# Fitting a minibinder to DNA primase

How does a small protein grip a surface that mixes oily rings with charged side chains and exposed backbone? This site on DNA primase from Alphaproteobacteria spreads all three across helices and loops. Covering nonpolar atoms is generally favorable, but polar atoms stripped of water need new partners.

Target sequence: MTTDTLPARHIYFVAVNAACLANLPRLLAAWLPDGRRIGREWVARNPTRADRRPGSFKINLATGRWADFATGDSGGDPVSLYAYLNGVSQGEAARELIETWGMK

Starting binder, 92 residues: GALSAAERERLRRDGLKFRFTIRQLARYARASLGQDIDVDDYTGFDLENLDPEAFRRRARDAFERLKRRFRDDPDFVRTIDARYRSFLRLIA

Folding the sequences together gives this model.
Amino acid sequence: MTTDTLPARHIYFVAVNAACLANLPRLLAAWLPDGRRIGREWVARNPTRADRRPGSFKINLATGRWADFATGDSGGDPVSLYAYLNGVSQGEAARELIETWGMK
Amino acid sequence: GALSAAERERLRRDGLKFRFTIRQLARYARASLGQDIDVDDYTGFDLENLDPEAFRRRARDAFERLKRRFRDDPDFVRTIDARYRSFLRLIA
């Protein structure tokens, strides 16, 4: 049985994602301010495209999973959401979440 | 006087929120208009020597520069305005 050490990068993303989940409504109010909470989701326009119709972009507040139901773009966690919204790598997204948004 | 450590950290975070907002506009412009906005052209001023009011003036001027550049696209001008107002709420 081969014993593998988890990459430091993997543990890092788990920690940042957990911090984001604990703060997600506040973060989404800042990132997607034209959106609002509807039930268990944050519902907004997708700011990365000319989205003139409400309700196509949704983020599950409990899990951080997100999707654009008009384009099929999706992801599984808040780090991937931040990376998507900003057009940056997930490594850069995690760094910014720690430094700018206080997600340790 | 000089900013306290807490005030300097607040200004640094506000500067990063400003950069975040300009990046959102840049992504919109690329995806929707085929236009490239160089984020550093609008956010590249030095925060270390600014007080919060000077920072807010510089940020406002950047959004005004964007509106002038894109003045022939009134939908995008409205988007820039909406993002500016949202940014002001974010740093209030």

However plausible they look, the structures and binding effects here are computed predictions, not measurements. Each candidate makes one or more swaps in the current lead, the best binder so far, and replaces it only by ranking higher.

## The contacts of binder helices 1 and 4

Binder Arg12, in helix 1, hydrogen-bonds to the backbone of target Glu99. What does R12W do?

Result: The candidate ranks lower. It has no reliably modelled placement, so poor accommodation of the bulky ring is only a guess.

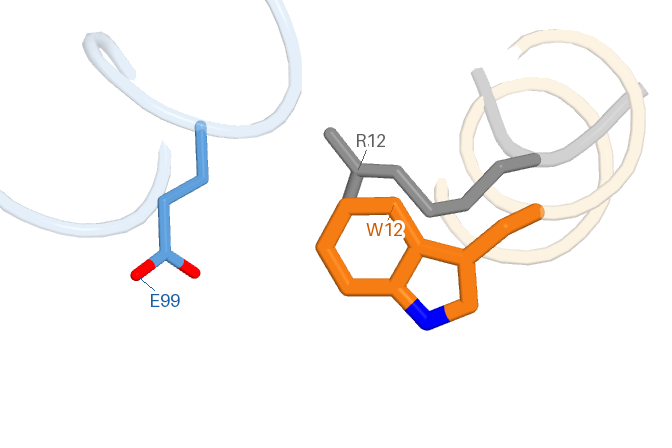
R12W beside target Glu99, with the old side chain gray, the new one orange and the target blue. Dashes in these pictures mark polar contacts in a single prediction; a bond that most other predictions lack is treated as absent in the text.

In helix 4, binder Asp75 forms a salt bridge with target Arg52. What if D75E lengthens the acid?

Result: The ranking is essentially unchanged. The glutamate finds no steady partner, suggesting that this bridge contributes little.

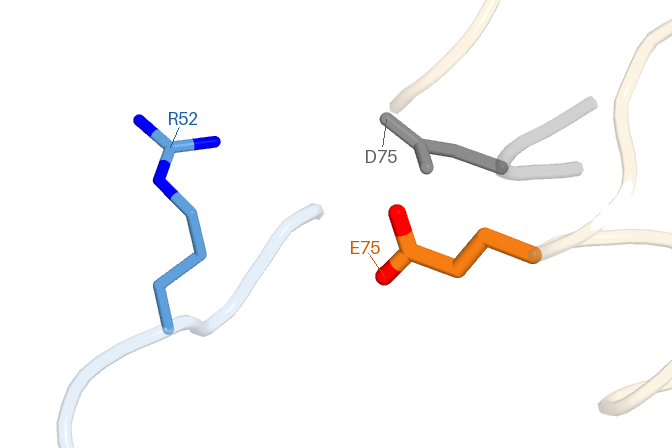
D75E beside target Arg52.

Binder Phe20 nestles among target Trp31, Tyr82, Asn86 and Trp101, while binder Arg83 rests on target Pro33. How do F20Q and R83Y fare together?

Result: They rank about level with the current lead. The glutamine hydrogen-bonds to target Glu96 and Trp101, and the tyrosine to the backbone of target Trp31. New bonds may offset lost packing, but the two effects cannot be separated.

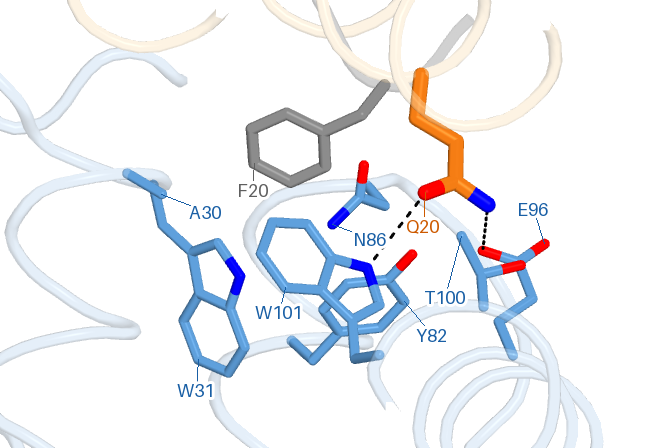
F20Q among target Trp31, Tyr82, Asn86, Glu96 and Trp101.

What happens when D75R reverses the binder charge paired with target Arg52?

Result: The ranking hardly moves. Two positive charges now sit close together, so this position appears to tolerate either charge.

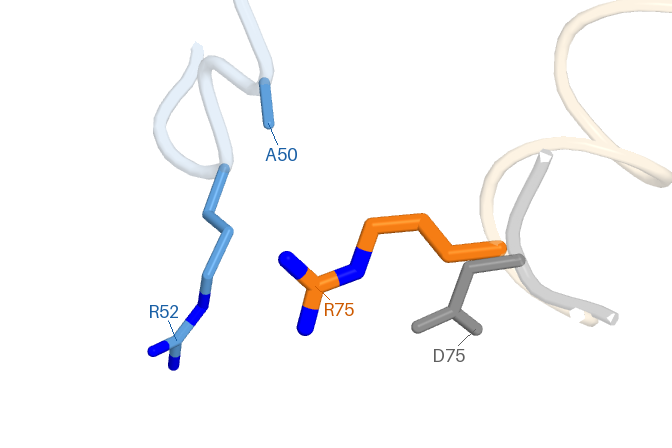
D75R near target Ala50 and Arg52.

Binder Tyr28, in helix 1, only grazes the target loop at Pro47, Arg49 and Ala50. What comes of Y28T?

Result: This candidate ranks higher and becomes the current lead. Threonine merely brushes target Pro47, so contacts do not explain the gain, though a small polar group may sit more easily here.

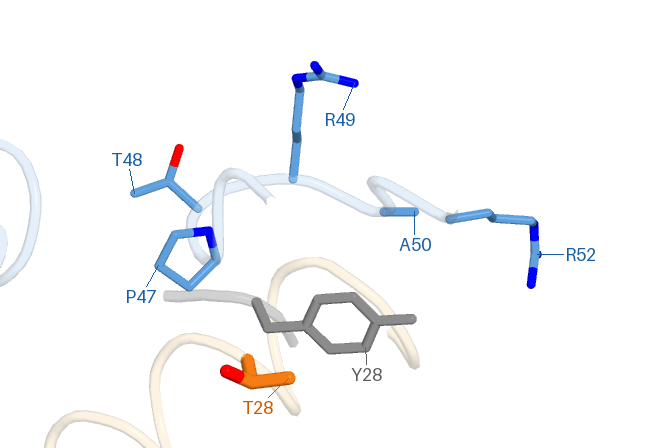
Y28T beside target Pro47, Arg49 and Ala50.

## Around the target's aromatic cluster

Binder Leu16 lies against target Glu99 and Thr100, a helical turn from where binder Phe20 meets the target's rings. How does L16H with F20W compare?

Result: The pair ranks lower. Histidine makes no lasting contact, while tryptophan stays among the rings and hydrogen-bonds to target Tyr82 and Asn86. Binder Gln24 and Arg27 lose bonds to the target backbone, perhaps because the helix shifts, but either swap could be responsible.

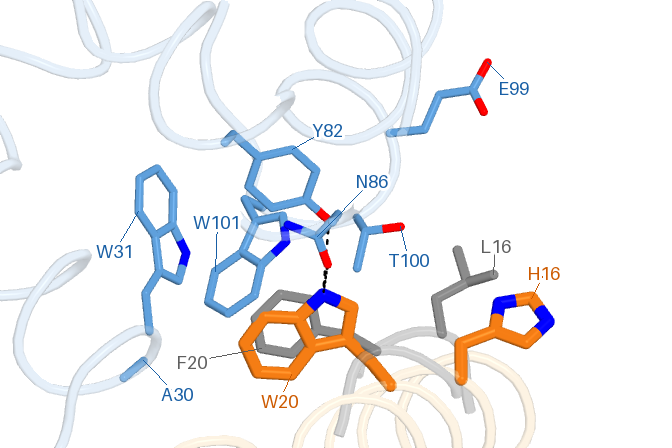
L16H and F20W with target Trp31, Tyr82, Asn86, Glu99, Thr100 and Trp101.

Binder Arg83 now touches target Pro33 and hydrogen-bonds to the backbone of target Trp31. What does R83Y do alone?

Result: It ranks lower. Tyrosine keeps both contacts, but binder Gln24 loses its hydrogen bonds to target Leu85 and Asn86, so the cost may arise across the interface.

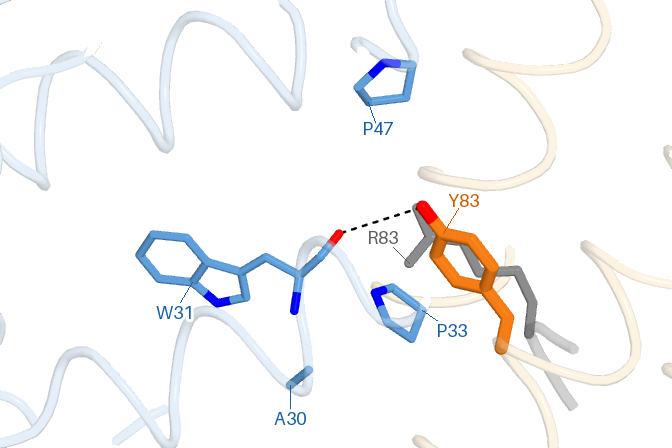
R83Y beside target Trp31 and Pro33.

Binder Phe20 still contacts target Trp31, Tyr82, Asn86 and Trp101. What if F20H changes the type of ring?

Result: The candidate ranks far lower, and no dependable bound arrangement emerges. A smaller, polar ring may sacrifice nonpolar packing without finding the hydrogen bonds that glutamine made.

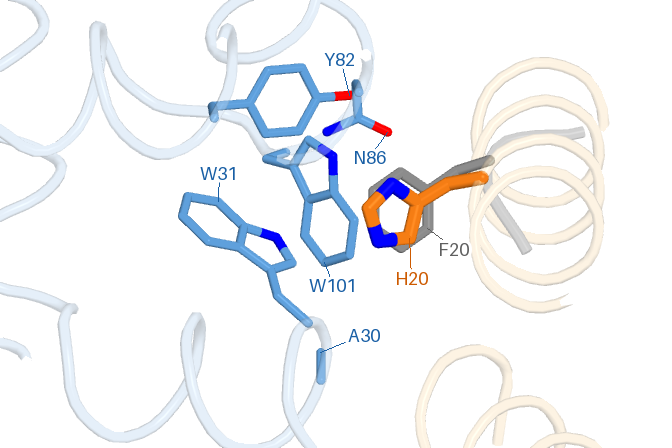
F20H among target Trp31, Tyr82, Asn86 and Trp101.

How does L16S, which shortens the binder side chain lying on target Glu99 and Thr100, affect the design?

Result: It ranks about the same. Serine retains only the Thr100 contact, suggesting that leucine's bulk is dispensable.

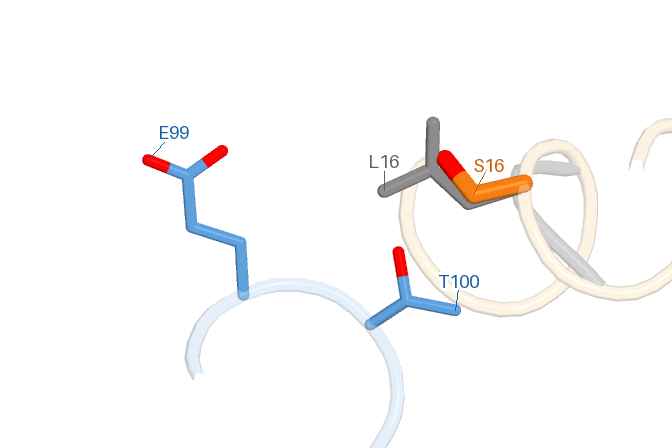
L16S beside target Glu99 and Thr100.

## Target Leu85, Asn86 and the nearby loops

Binder Gln24 hydrogen-bonds to target Asn86 and the backbone of target Leu85, while binder Ser86 touches target Pro33. What follows from Q24M with S86A?

Result: The candidate ranks far higher, and both swaps enter the current lead. Methionine lies against target Pro47 and Leu85, alanine stays on target Pro33, and binder Thr28 gains a hydrogen bond to the backbone of target Pro47. Nonpolar side chains probably suit these partners and cost less to remove from water, though neither swap can take sole credit.

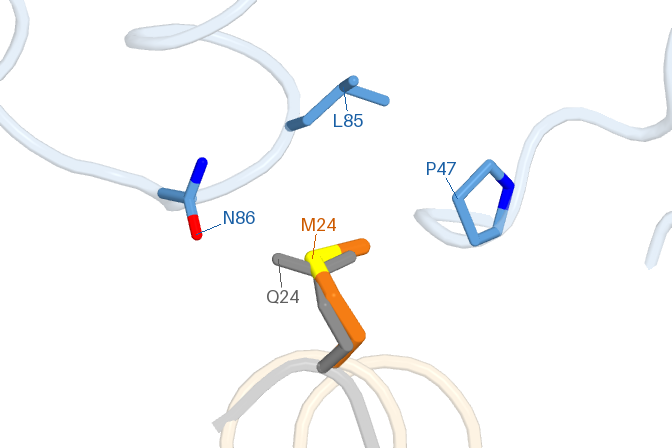
Q24M with target Pro47, Leu85 and Asn86.

Binder Arg23 leans on target Asn86, hydrogen-bonds to it and forms a salt bridge with target Glu96. Where does R23W land?

Result: It ranks far lower. Tryptophan still touches target Asn86 but loses both polar interactions, which likely matter to predicted binding.

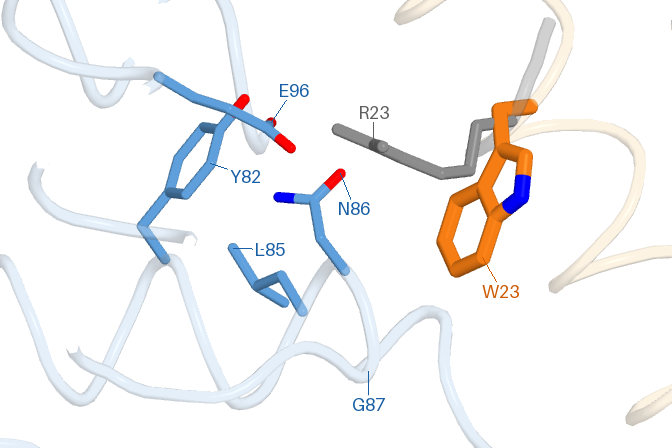
R23W near target Tyr82, Asn86 and Glu96.

Binder Ala31 sits against target Thr48 and Arg49. What happens when A31E puts an acid there?

Result: This swap ranks far below the current lead. Glutamate touches only Thr48 and forms no salt bridge, while binder Arg27 loses its hold on target Leu85 and Asn86. The spot may be too tight for a larger, charged group.

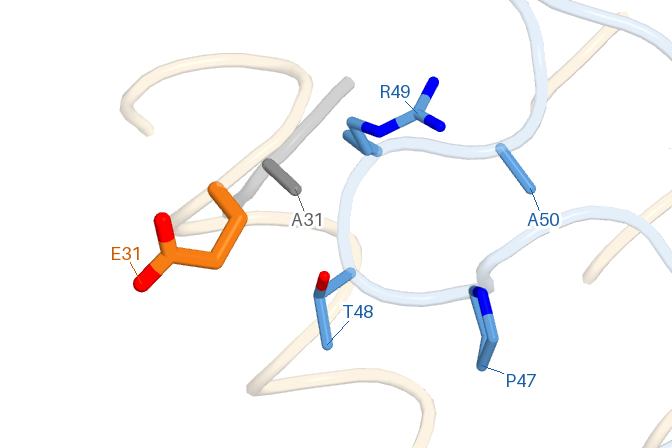
A31E beside target Thr48 and Arg49.

Binder Arg27 runs along target Leu85 and Asn86, hydrogen-bonding to the former's backbone. What does R27V change?

Result: The ranking holds roughly steady. Valine touches target Thr48 instead, which may compensate for the lost contacts.

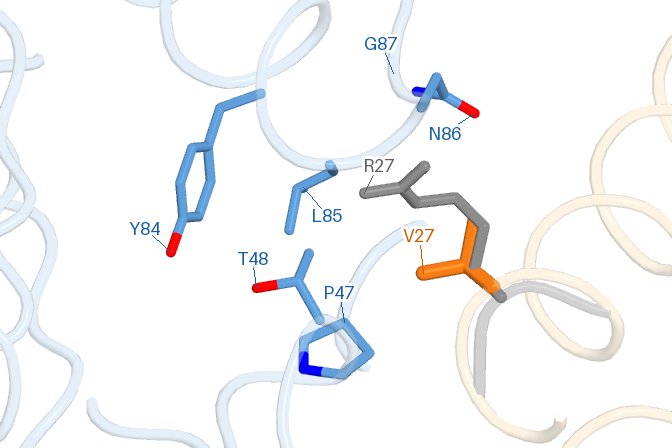
R27V with target Thr48, Leu85 and Asn86.

Binder Arg83 still meets target Pro33 and the backbone of target Trp31. How does R83Y fare with Met24 and Ala86 in the binder?

Result: It ranks higher and joins the current lead. Tyrosine keeps both contacts and also presses against target Trp31, while binder Ala82 reaches target Pro33. The added packing may explain why a swap that ranked lower before now helps, and the binder also no longer has Gln24 hydrogen bonds to lose.

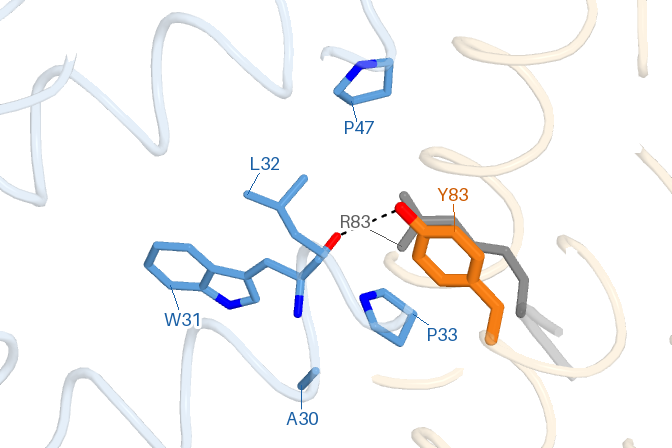
R83Y with target Trp31, Leu32 and Pro33.

## Along binder helix 1

Binder Lys17 rests on target Thr100. What is the effect of K17I?

Result: The two designs rank about equally. Isoleucine only skims the threonine, so that contact seems minor.

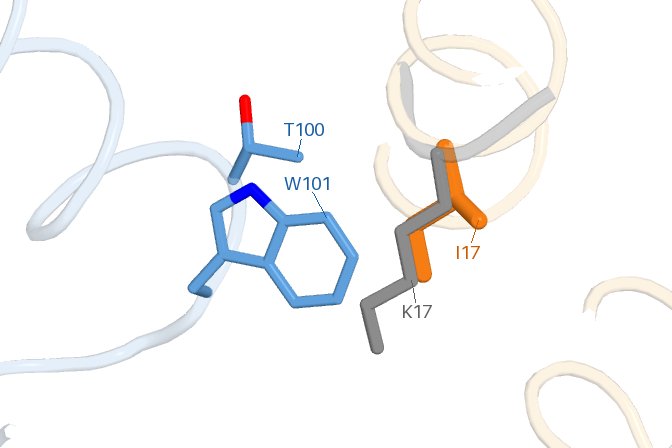
K17I near target Thr100 and Trp101.

Binder Thr28 makes only glancing contact with target Pro47. What if T28L offers a larger, nonpolar side chain?

Result: The candidate ranks far lower. Leucine does settle against the proline, but binder Tyr83 loses its packing with target Trp31, and binder Ala82 leaves target Pro33. As with the original tyrosine, extra bulk may disturb how the binder sits.

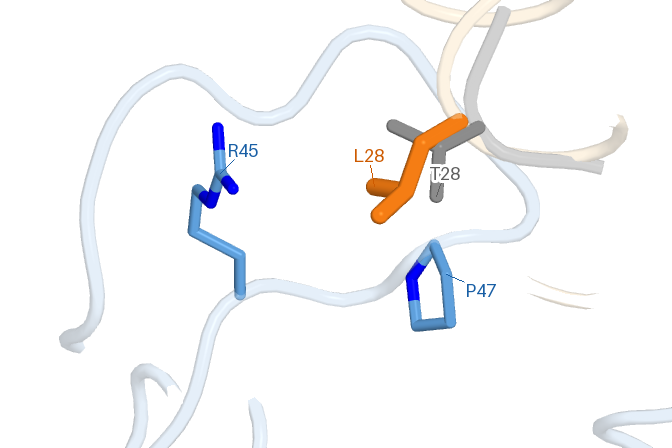
T28L beside target Arg45 and Pro47.

Binder Arg12 now forms a salt bridge with target Glu99. How does R12N compare?

Result: There is little change in rank. Asparagine has no stable target contact, so the earlier tryptophan penalty probably came from the added ring more than from the missing arginine.

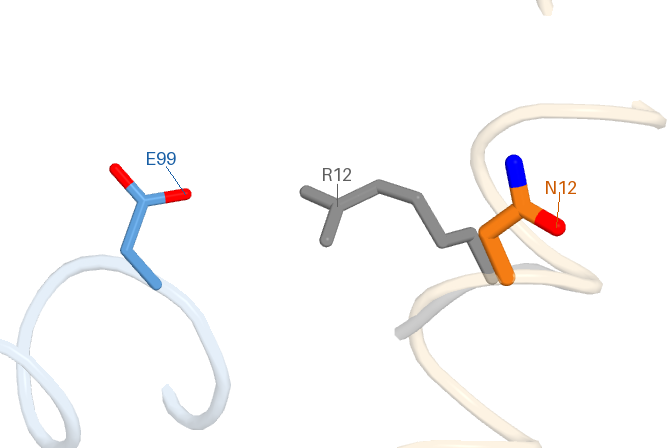
R12N beside target Glu99.

Binder Leu16 still covers target Glu99 and Thr100. What happens when L16A trims it to a methyl group?

Result: The candidate ranks on a par with the current lead. Like serine, alanine keeps only the Thr100 contact, again implying that a small residue suffices.

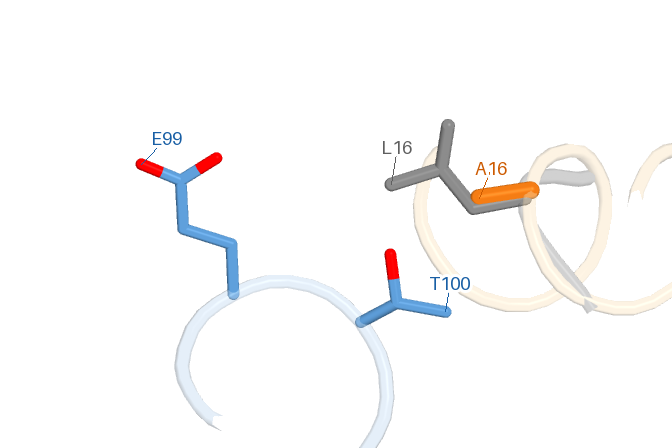
L16A beside target Glu99 and Thr100.

## The whole interface

The best design carries Q24M, Y28T, R83Y and S86A. It ranks far higher than the start, and its interface is predicted with confidence.

Final sequence: GALSAAERERLRRDGLKFRFTIRMLARTARASLGQDIDVDDYTGFDLENLDPEAFRRRARDAFERLKRRFRDDPDFVRTIDAYYRAFLRLIA

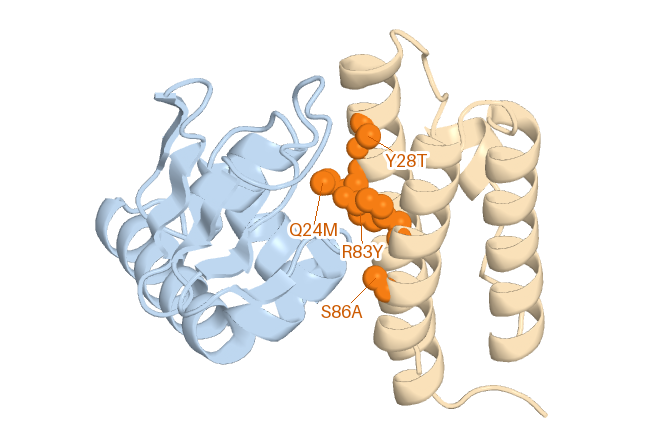
The final complex, with the target pale blue, the binder pale orange and side chains that differ from the start as orange spheres.

On binder helix 1, the predictions favor phenylalanine at 20 in the target's aromatic cluster, arginine at 23 to engage target Asn86 and Glu96, and small residues, Thr28 and Ala31, facing the target loop. They also favor the binder's nonpolar pair Met24 and Ala86, tested only together, against the target's prolines. With that pair present, tyrosine is preferred at binder position 83, where it offers target Trp31 both packing and a hydrogen bond.

Binder positions 12, 16, 17, 27 and 75 are more forgiving, so a visible contact is not always an important one. For predicted binding, the things to avoid in the binder are tryptophan at 12 or 23, histidine at 20, bulk at 28 and glutamate at 31.